# Shaping an antibody against an Actinoplanes PIN domain protein

The target is a PIN domain-containing protein from Actinoplanes: MTQPRDVCLVFDTTAVTSWVRGSLAVGETLAEIDDEGGAVLIPLWCLVQAGDQTGMVDRERLDLLLKHPATFLIVDDGEDWDSLVALQQMTGAHDRASAALMALHMDVDVMTSKPHWYASVKNGQKTLLIED

The starting antibody Fv, with its heavy (H:) and light (L:) chains each numbered sequentially, is: VH: EVQLVESGGDLVKPGGSLKLSCAASRFDFSDYDMSWVRQTPDKRLEWVATIYKSGFRKYYPDSVKGRFTISRDNAKNTLYLQMSSLRSEDTAMYYCARSVGRVMDYWGQGTSVTVSS VL: DVVMTQTPLSLPVSLGDQASISCRSSQSLLRRDGTNALHWYLQKPGQSPKVLMYKASNRASGVSDRFSGSGSGTDFTLKISRVEAEDLGVYFCSQHINIRPTFGAGTKLELK

Modelled complex:
Amino acid sequence: MTQPRDVCLVFDTTAVTSWVRGSLAVGETLAEIDDEGGAVLIPLWCLVQAGDQTGMVDRERLDLLLKHPATFLIVDDGEDWDSLVALQQMTGAHDRASAALMALHMDVDVMTSKPHWYASVKNGQKTLLIED
Amino acid sequence: EVQLVESGGDLVKPGGSLKLSCAASRFDFSDYDMSWVRQTPDKRLEWVATIYKSGFRKYYPDSVKGRFTISRDNAKNTLYLQMSSLRSEDTAMYYCARSVGRVMDYWGQGTSVTVSS
Amino acid sequence: DVVMTQTPLSLPVSLGDQASISCRSSQSLLRRDGTNALHWYLQKPGQSPKVLMYKASNRASGVSDRFSGSGSGTDFTLKISRVEAEDLGVYFCSQHINIRPTFGAGTKLELK
Repeated sequence: MTQPRDVCLVFDTTAVTSWVRGSLAVGETLAEIDDEGGAVLIPLWCLVQAGDQTGMVDRERLDLLLKHPATFLIVDDGEDWDSLVALQQMTGAHDRASAALMALHMDVDVMTSKPHWYASVKNGQKTLLIED
Repeated sequence: EVQLVESGGDLVKPGGSLKLSCAASRFDFSDYDMSWVRQTPDKRLEWVATIYKSGFRKYYPDSVKGRFTISRDNAKNTLYLQMSSLRSEDTAMYYCARSVGRVMDYWGQGTSVTVSS
Repeated sequence: DVVMTQTPLSLPVSLGDQASISCRSSQSLLRRDGTNALHWYLQKPGQSPKVLMYKASNRASGVSDRFSGSGSGTDFTLKISRVEAEDLGVYFCSQHINIRPTFGAGTKLELK
């Protein structure tokens, strides 16, 4: 029985699509987190949105991400509905709201290529920019 | 023995900018995570930034996030800290440190930054 | 942020005394693998900090066996069995349980 990993980061939709496209930044970040025994959270809605945006062309890359021992697919808790409403108003979309909520709950950053989406969340201080 | 030498500290006015450097030698710089830690005039230590060896993971405390940028040039064995929108509370001795397993095993001698009107 | 509280802030000693420094954290520092993310640093007068102990109880390279560390979770202790002149300075505890390390305020070990 393995012990739970420490959460280090949240991947938003752009981090997932960057993974699909072979991003060195996302790939090496995931490997570094795995090496230290950490975890990355992937919100379900970020995965769904990324799948929609990339189509089924690279289904195998998505499968590899989900099978990775350091990634954890997370469904929002219905008891958080009011926080998700507020965050959707702040970020402009429900996939972004889900990522922001997880980052706030776990006190970690959202890995994203679009940090401006989160500019109203903790004064823009909850993002790690994807730099490829 | 590991060698880390900071430079670039200066006296600056509030709102100003400054770039610190840390020259690393006698170890394989690209294999290590690097951090900046500052010591304020009251002698307290405060973590300022970390960059992981790949260069893609960077972390900052809320007190400096958005104002400071950590970077590294592995070809030059040099760590940087770009500071902007400086405030009086940023006055400190700034150390670079090498990390193994989240332990800061070697620290430089420091470079002094004073932010004053 | 994880708050680190050191006691005492000043510890006057005579050479040869046993010394004990306490460090408490606002959250558990116990990792899943059974190790504690608690480290000790010594800053001698006029010098930068140097690692002294890591993961609560492990001595850094070159550190005398006069130093020992103990504790787990939130309460940690550093002991010096026989204080020597080279031990004088400020001792900092630090945590790195998450991506945001923090430090205690320091304990100054000084001659009476």

All structures and binding effects here are computed rather than measured, so they may be mistaken.

## CDR-H2 and CDR-L3

H:Phe56, in CDR-H2, rests against Leu24, Ala25 and Glu28 on a helical stretch of the target. Would H:p.Phe56Trp hurt the binder's grip? Yes, predicted binding is far weaker, and the starting design remains the incumbent. The variant has no reliable placement on the target, perhaps because the larger indole does not fit where the phenyl ring sits.

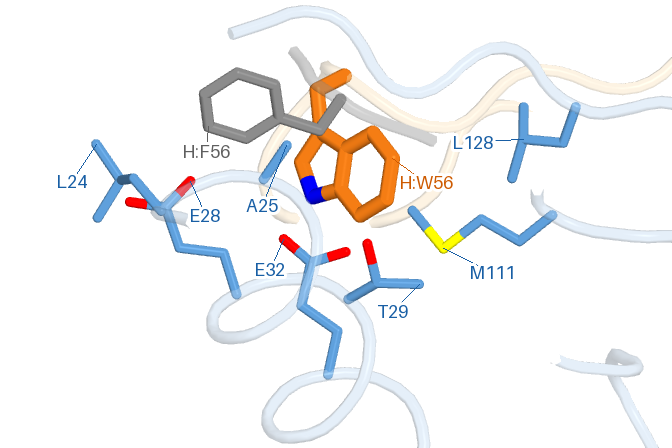
H:p.Phe56Trp is shown with the old side chain in gray, the new one in orange and target residues, including Leu24, Ala25 and Glu28, in blue. Only one of the repeated predictions is pictured each time, with dashes for its possible hydrogen bonds; the text counts only contacts that most of the models share.

In CDR-L3, L:Ile99 makes no consistent contact with the target. Is the L:p.Ile99Leu variant worse at binding than the incumbent? No, it is predicted to be better, and it takes over. The leucine grazes the target's Cys8. Elsewhere, H:Lys53, H:Asp62 and L:Arg32 settle against target Glu32, Gln125 and Asp6 respectively, while H:Lys65 loses a backbone hydrogen bond to Gln125. Moving the side chain's branch point outward may let the interface seat more comfortably.

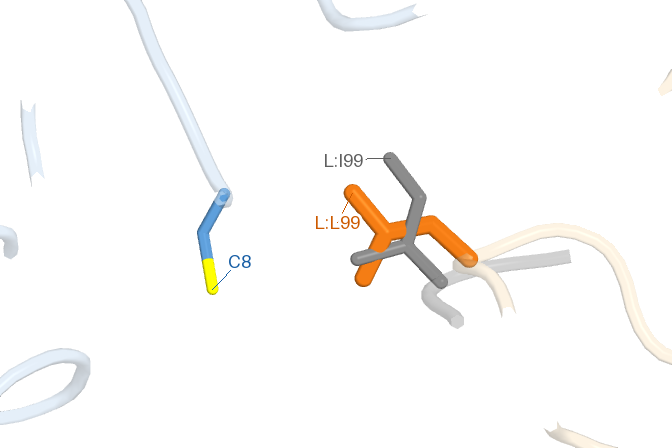
L:p.Ile99Leu is shown beside the target's Cys8.

Next door, L:Arg100 forms a salt bridge with target Asp107 but also lies near the positive charge of target Lys126. How does L:p.Arg100Lys alter recognition? Predicted recognition is about the same, so the arginine stays. Lysine loses the bridge and remains close to Lys126, which suggests that this bridge contributes little on balance.

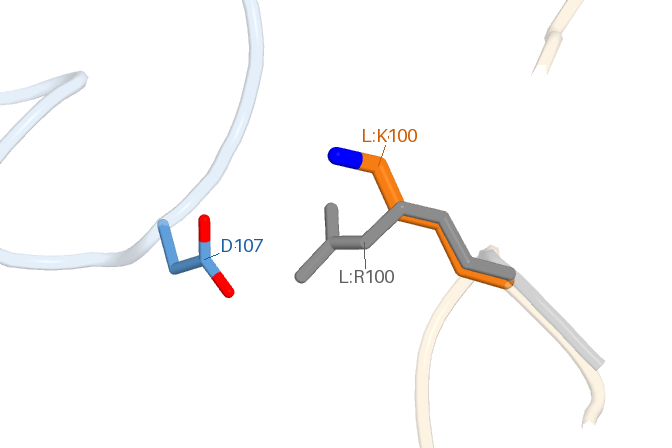
L:p.Arg100Lys is shown with the target's Asp107.

Back in CDR-H2, H:Tyr52 lightly brushes the target's Glu32 and Glu36, and H:Lys53 leans on Glu32. How would you describe the joint impact of H:p.Tyr52Glu and H:p.Lys53Trp? Strongly negative, according to the prediction, and the pair is dropped. No convincing complex emerges. Adding an acid and removing a base beside target glutamates may cause repulsion, but this step cannot separate the mutations.

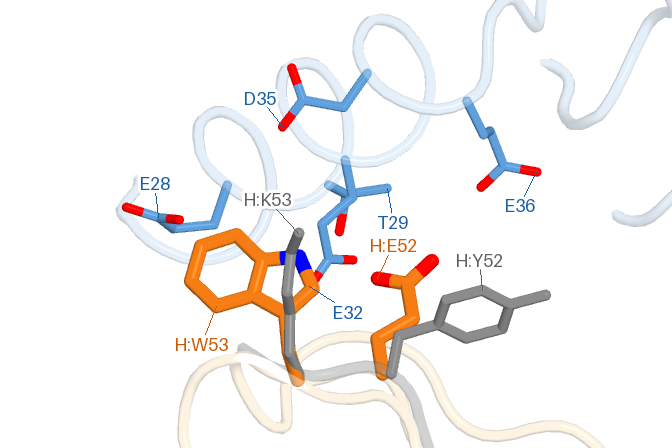
H:p.Tyr52Glu and H:p.Lys53Trp are laid onto the earlier design's pose, near target Glu28, Glu32, Asp35 and Glu36.

Should H:p.Tyr52Glu be avoided on its own, when the tyrosine only skims target Glu32 and Glu36? Yes, predicted binding drops steeply, and the incumbent stands. Again the binder finds no dependable position, so this mutation is enough to do the damage without the tryptophan. A carboxylate is probably a poor substitute for a ring on such an acidic surface.

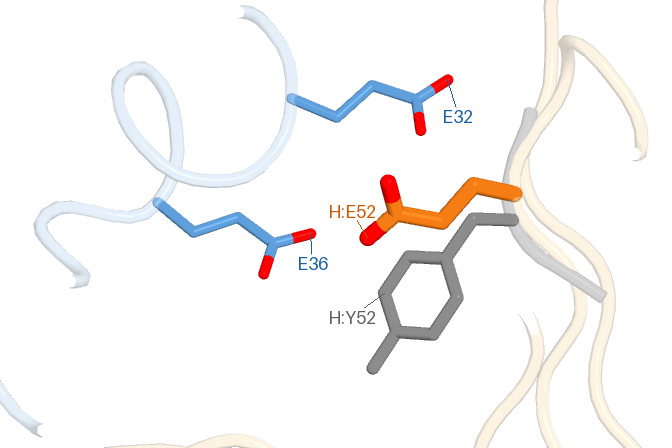
H:p.Tyr52Glu is shown with the target's Glu32 and Glu36.

## CDR-L1 and the target's N-terminus

H:Gly101 in CDR-H3 has no lasting target contact, while L:Arg32 in CDR-L1 lies against target Asp6 and forms a salt bridge with it. Would H:p.Gly101Lys together with L:p.Arg32Lys loosen the binder's hold? No, the pair is predicted to improve it, and both mutations join the incumbent.

L:Lys32 gives up the bridge but stretches along the target's Pro4, Arg5 and Asp6. It hydrogen-bonds to the backbone of target Gln3 and, through its own backbone, to Asp6. H:Lys101 finds no steady partner, and H:Lys53 loses its packing against target Glu32. The gain could come from the closer fit along the N-terminus, from extra positive charge near an acidic target, or from both.

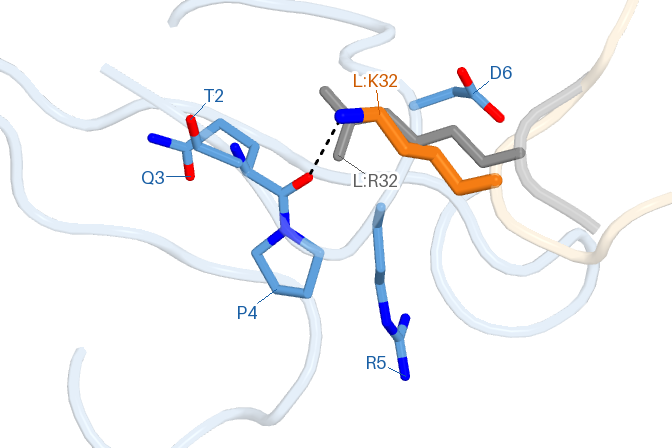
L:p.Arg32Lys is shown along target residues Thr2 to Asp6.

With L:Lys32 now lining that segment, L:Asn98 in CDR-L3 just reaches target Asp107. Is a variant carrying L:p.Lys32Phe and L:p.Asn98Asp worse than the incumbent? Yes, its computed binding is worse, and it is set aside. Phenylalanine loses the lysine's hydrogen bonds and only grazes target Arg5, Asp6 and Gly37. L:Asp98 makes no stable contact, possibly because Asp107 repels it. Either change could be responsible.

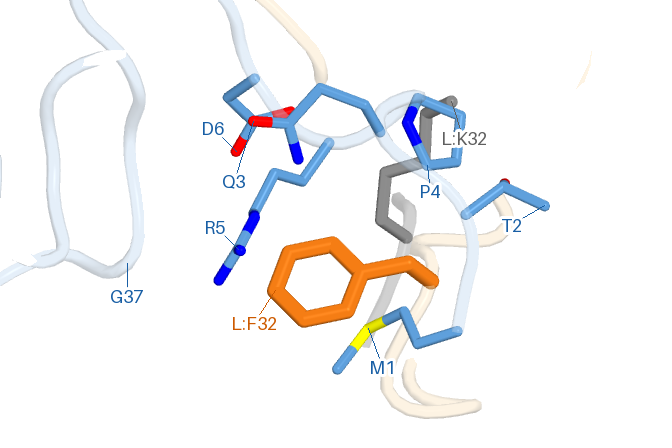
L:p.Lys32Phe is shown with target residues Met1 to Asp6 and Gly37.

## CDR-H2 along the helical face

H:p.Tyr52Asn puts a small, neutral amide in place of the ring beside target Glu32 and Glu36. What does this do to recognition? Modelled recognition worsens sharply, and the tyrosine is retained. There is no trustworthy bound arrangement to inspect. Since asparagine is uncharged, repulsion cannot be the whole story at this position, and losing the ring probably matters too.

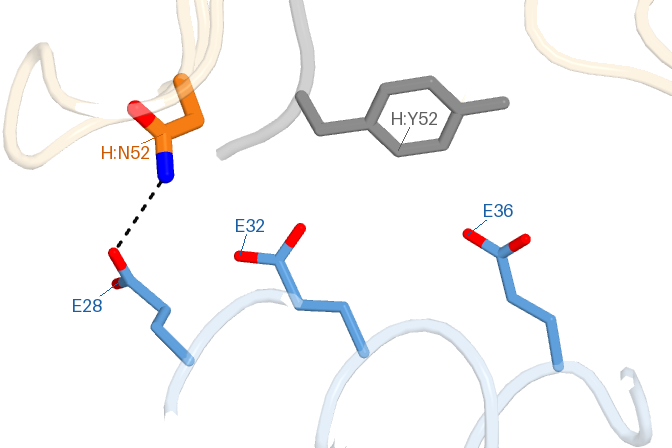
H:p.Tyr52Asn is shown near the target's Glu28, Glu32 and Glu36.

H:p.Phe56Ser removes the ring that covers target Leu24, Ala25 and Glu28. What is its impact on binding? Most likely very negative, by the prediction, so it is not kept. The complex can no longer be modelled with confidence. With both serine and tryptophan faring badly, this patch seems to need a hydrophobic group of about phenylalanine's size.

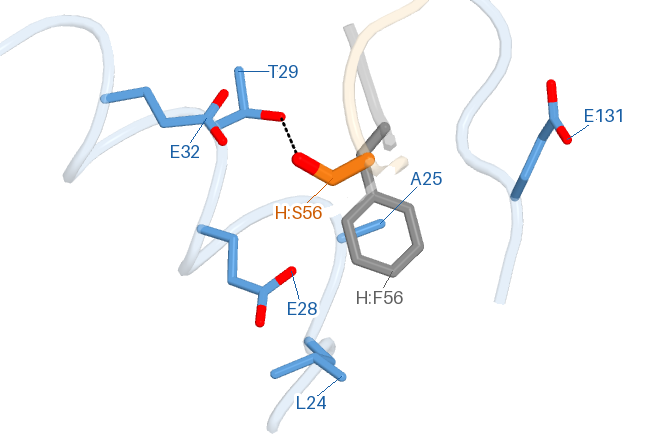
H:p.Phe56Ser is shown with target residues including Leu24, Ala25 and Glu28.

H:Arg57 lies across the target's Thr29, Glu32 and Ile33 and makes a salt bridge with Glu36. Should H:p.Arg57Phe be avoided? No, it gives a large boost to predicted binding, and the variant becomes the incumbent.

The ring keeps contact with Thr29 and Ile33 and also reaches Leu9 and Leu128 on the target's strands. H:Tyr52 now presses against Glu36 and hydrogen-bonds to it, and H:Lys101 bonds to the backbone of target Asp35, although L:Lys32 lets go of its bond to target Gln3 and its packing against Pro4. The arginine was probably lying over a hydrophobic pocket, and filling that pocket appears to be worth more than the salt bridge.

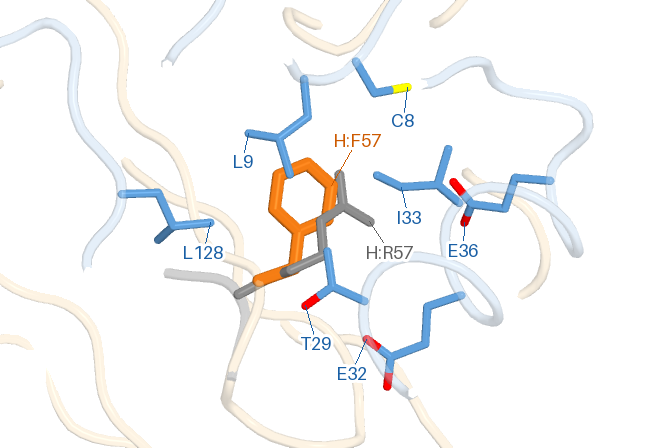
H:p.Arg57Phe is shown among target residues including Leu9, Thr29, Ile33 and Leu128.

## Around the target's Glu32 and Glu36

H:Ser54 sits against target Glu28 and hydrogen-bonds to Glu32 through both side chain and backbone, while L:Arg31 bonds to the backbone of target Glu36. Would H:p.Ser54Ile with L:p.Arg31Met hurt the grip? Yes, binding is expected to weaken greatly, and neither is carried forward. The variant lacks a credible docked position. Both mutations replace hydrogen-bonding side chains with greasy ones, so either might be the cause.

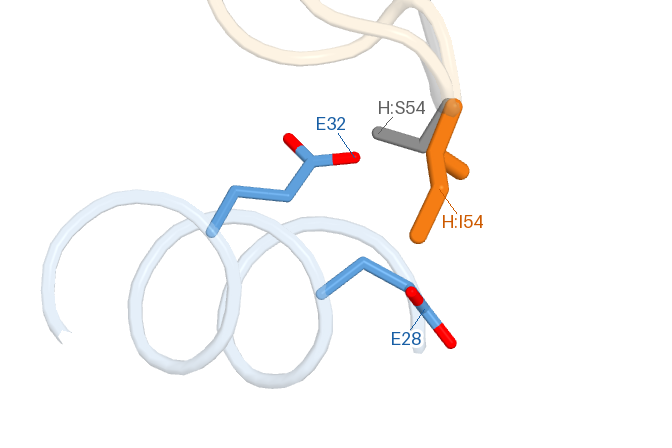
H:p.Ser54Ile is laid onto the earlier design's pose beside target Glu28 and Glu32.

H:Asp33, in CDR-H1, holds its negative charge near target Glu36. Does pairing H:p.Asp33Val with H:p.Ser54Asn, at the serine bonded to target Glu32, make a worse binder? No, the two designs are predicted to be roughly equivalent, and the incumbent stays.

H:Asn54 keeps the backbone bond to Glu32 and hydrogen-bonds to target Glu28, so a small polar alternative seems workable here. H:Val33 removes the like-charge pairing and brushes Glu36, but that glutamate loses its hydrogen bond with H:Tyr52 and its salt bridge with H:Arg102. Gains and losses may cancel.

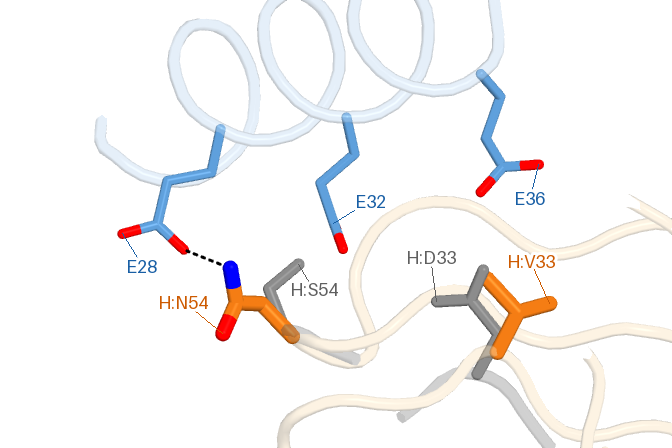
H:p.Asp33Val and H:p.Ser54Asn are shown with target Glu28, Glu32 and Glu36.

H:Tyr52 now rests on target Glu32 and Glu36 and hydrogen-bonds to the latter, while L:Ser28 has hydrogen bonds with target Met1 and Gln3. How do H:p.Tyr52Phe and L:p.Ser28Gly alter recognition? It is essentially unchanged in the prediction, so the pair is not adopted. H:Phe52 nestles against target Glu32, Ile33 and Glu36, L:Gly28 has no steady contact, and H:Lys101 loses its hydrogen bond and salt bridge to target Asp35. The ring of H:Tyr52 apparently matters more than its hydroxyl.

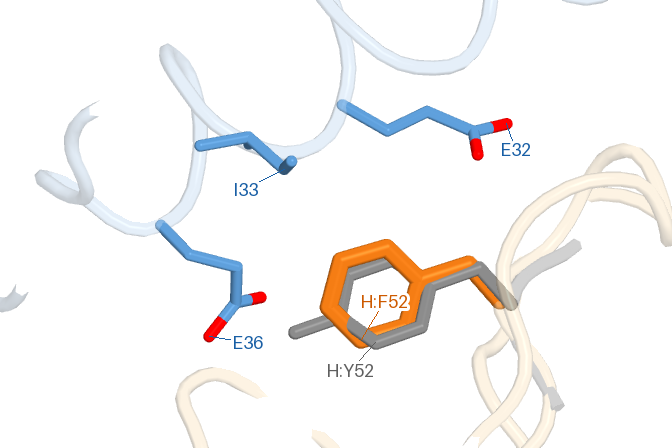
H:p.Tyr52Phe is shown with the target's Glu32, Ile33 and Glu36.

H:p.Tyr52Lys replaces the same ring, lying against target Glu32 and Glu36, with a positive charge. How would you describe its impact? Predicted binding suffers severely, and the mutation is discarded. No well-defined complex results. Opposite charge does not appear to be enough, probably because a flexible lysine cannot supply the flat packing surface of tyrosine or phenylalanine.

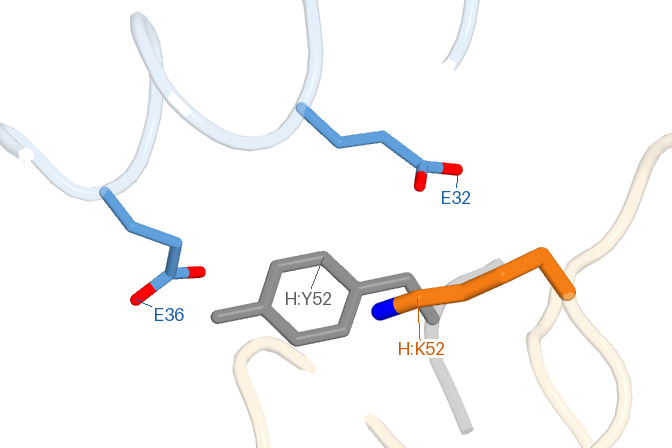
H:p.Tyr52Lys is shown beside the target's Glu32 and Glu36.

While H:Tyr52 engages those glutamates, L:Lys32 now makes only glancing contact with target Thr2, Gln3 and Arg5. Should the combination of H:p.Tyr52His and L:p.Lys32Trp be avoided? Yes, computed binding falls a long way, and the incumbent holds. The binder's position becomes uncertain. Histidine may be too small or polar to stand in for tyrosine, but the bulky tryptophan could also be to blame.

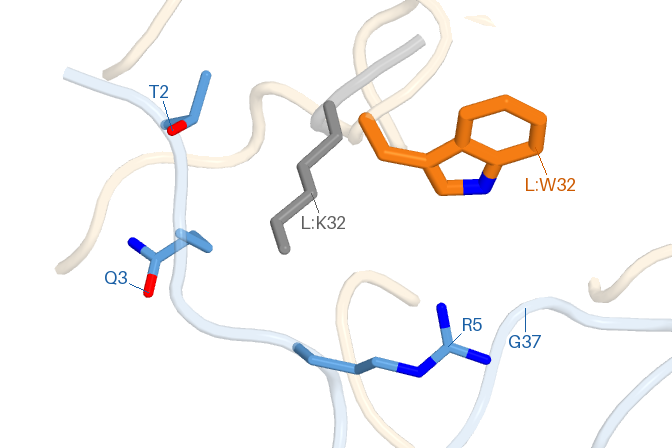
L:p.Lys32Trp is laid onto the earlier design's pose near target Thr2, Gln3, Arg5 and Gly37.

H:Lys53 skirts target Glu32 and Asp35, and L:Leu99 is now seated against target Cys8. Would H:p.Lys53Asn with L:p.Leu99Arg weaken the hold? Yes, the predicted loss is large, and this step is not kept. The binder shifts on the target, with L:Arg99 forming a salt bridge to Asp6 and H:Asn53 left without a regular partner. H:Lys58 loses its bridge to target Glu131, and H:Lys101 its links to Asp35. The new bridge may pull the binder out of register, though removing the charge of H:Lys53 could contribute.

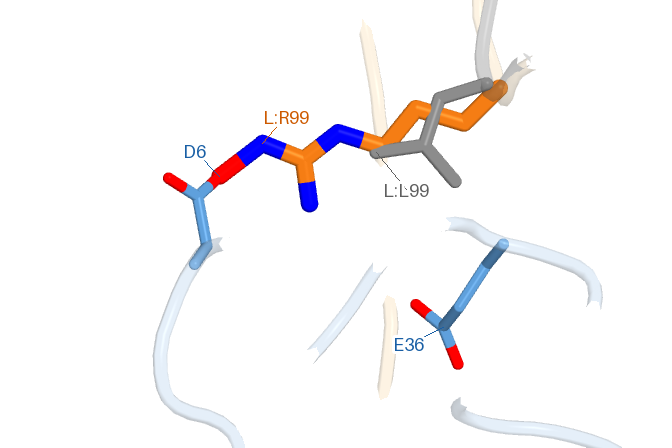
L:p.Leu99Arg is shown with target Asp6 and Glu36, with the old binder laid onto the new pose.

## The whole interface

The best design overall carries H:p.Arg57Phe, H:p.Gly101Lys, L:p.Arg32Lys and L:p.Ile99Leu. Its interface is modelled confidently, and it is predicted to bind far better than the start.

Its sequence is: VH: EVQLVESGGDLVKPGGSLKLSCAASRFDFSDYDMSWVRQTPDKRLEWVATIYKSGFFKYYPDSVKGRFTISRDNAKNTLYLQMSSLRSEDTAMYYCARSVKRVMDYWGQGTSVTVSS VL: DVVMTQTPLSLPVSLGDQASISCRSSQSLLRKDGTNALHWYLQKPGQSPKVLMYKASNRASGVSDRFSGSGSGTDFTLKISRVEAEDLGVYFCSQHINLRPTFGAGTKLELK

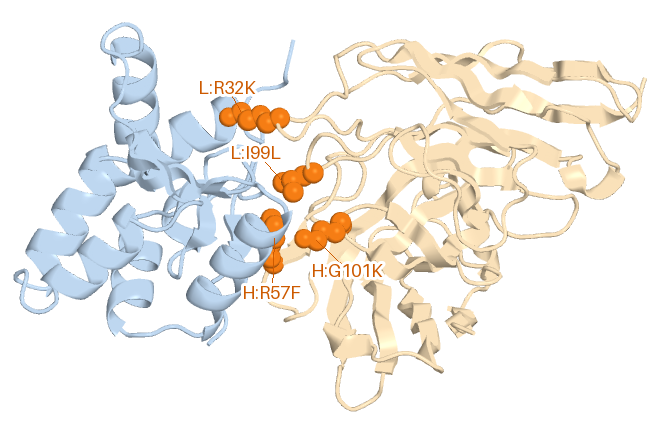
The final complex is shown with the target in pale blue, the binder in pale orange and the side chains that differ from the start as orange spheres.

The predictions favor an aromatic core in CDR-H2. H:Phe57 reaches the hydrophobic site around target Leu9, Ile33 and Leu128, H:Phe56 covers target Leu24 and Ala25, and H:Tyr52 lies against target Glu32 and Glu36, where phenylalanine also seems acceptable. Between them, H:Ser54 appears best kept small and able to hydrogen-bond.

Around that core, the favored design meets target acids with bases: H:Lys58 with Glu131, H:Lys65 with Asp109, H:Lys101 with Asp35, and H:Arg102 with Asp6 and Glu36. On the light chain, the predictions prefer leucine at L:99 beside target Cys8 and accept arginine or lysine at L:100. They support L:Lys32 and H:Lys101 only as a pair.

They argue against charged or small polar residues at H:52, against a much larger or smaller side chain at H:56 and, less certainly because the mutations came in pairs, against aromatics at L:32 or arginine at L:99. Acidic as this surface is, the predictions favor well-fitted rings at the centre of the interface, with positive charges around them.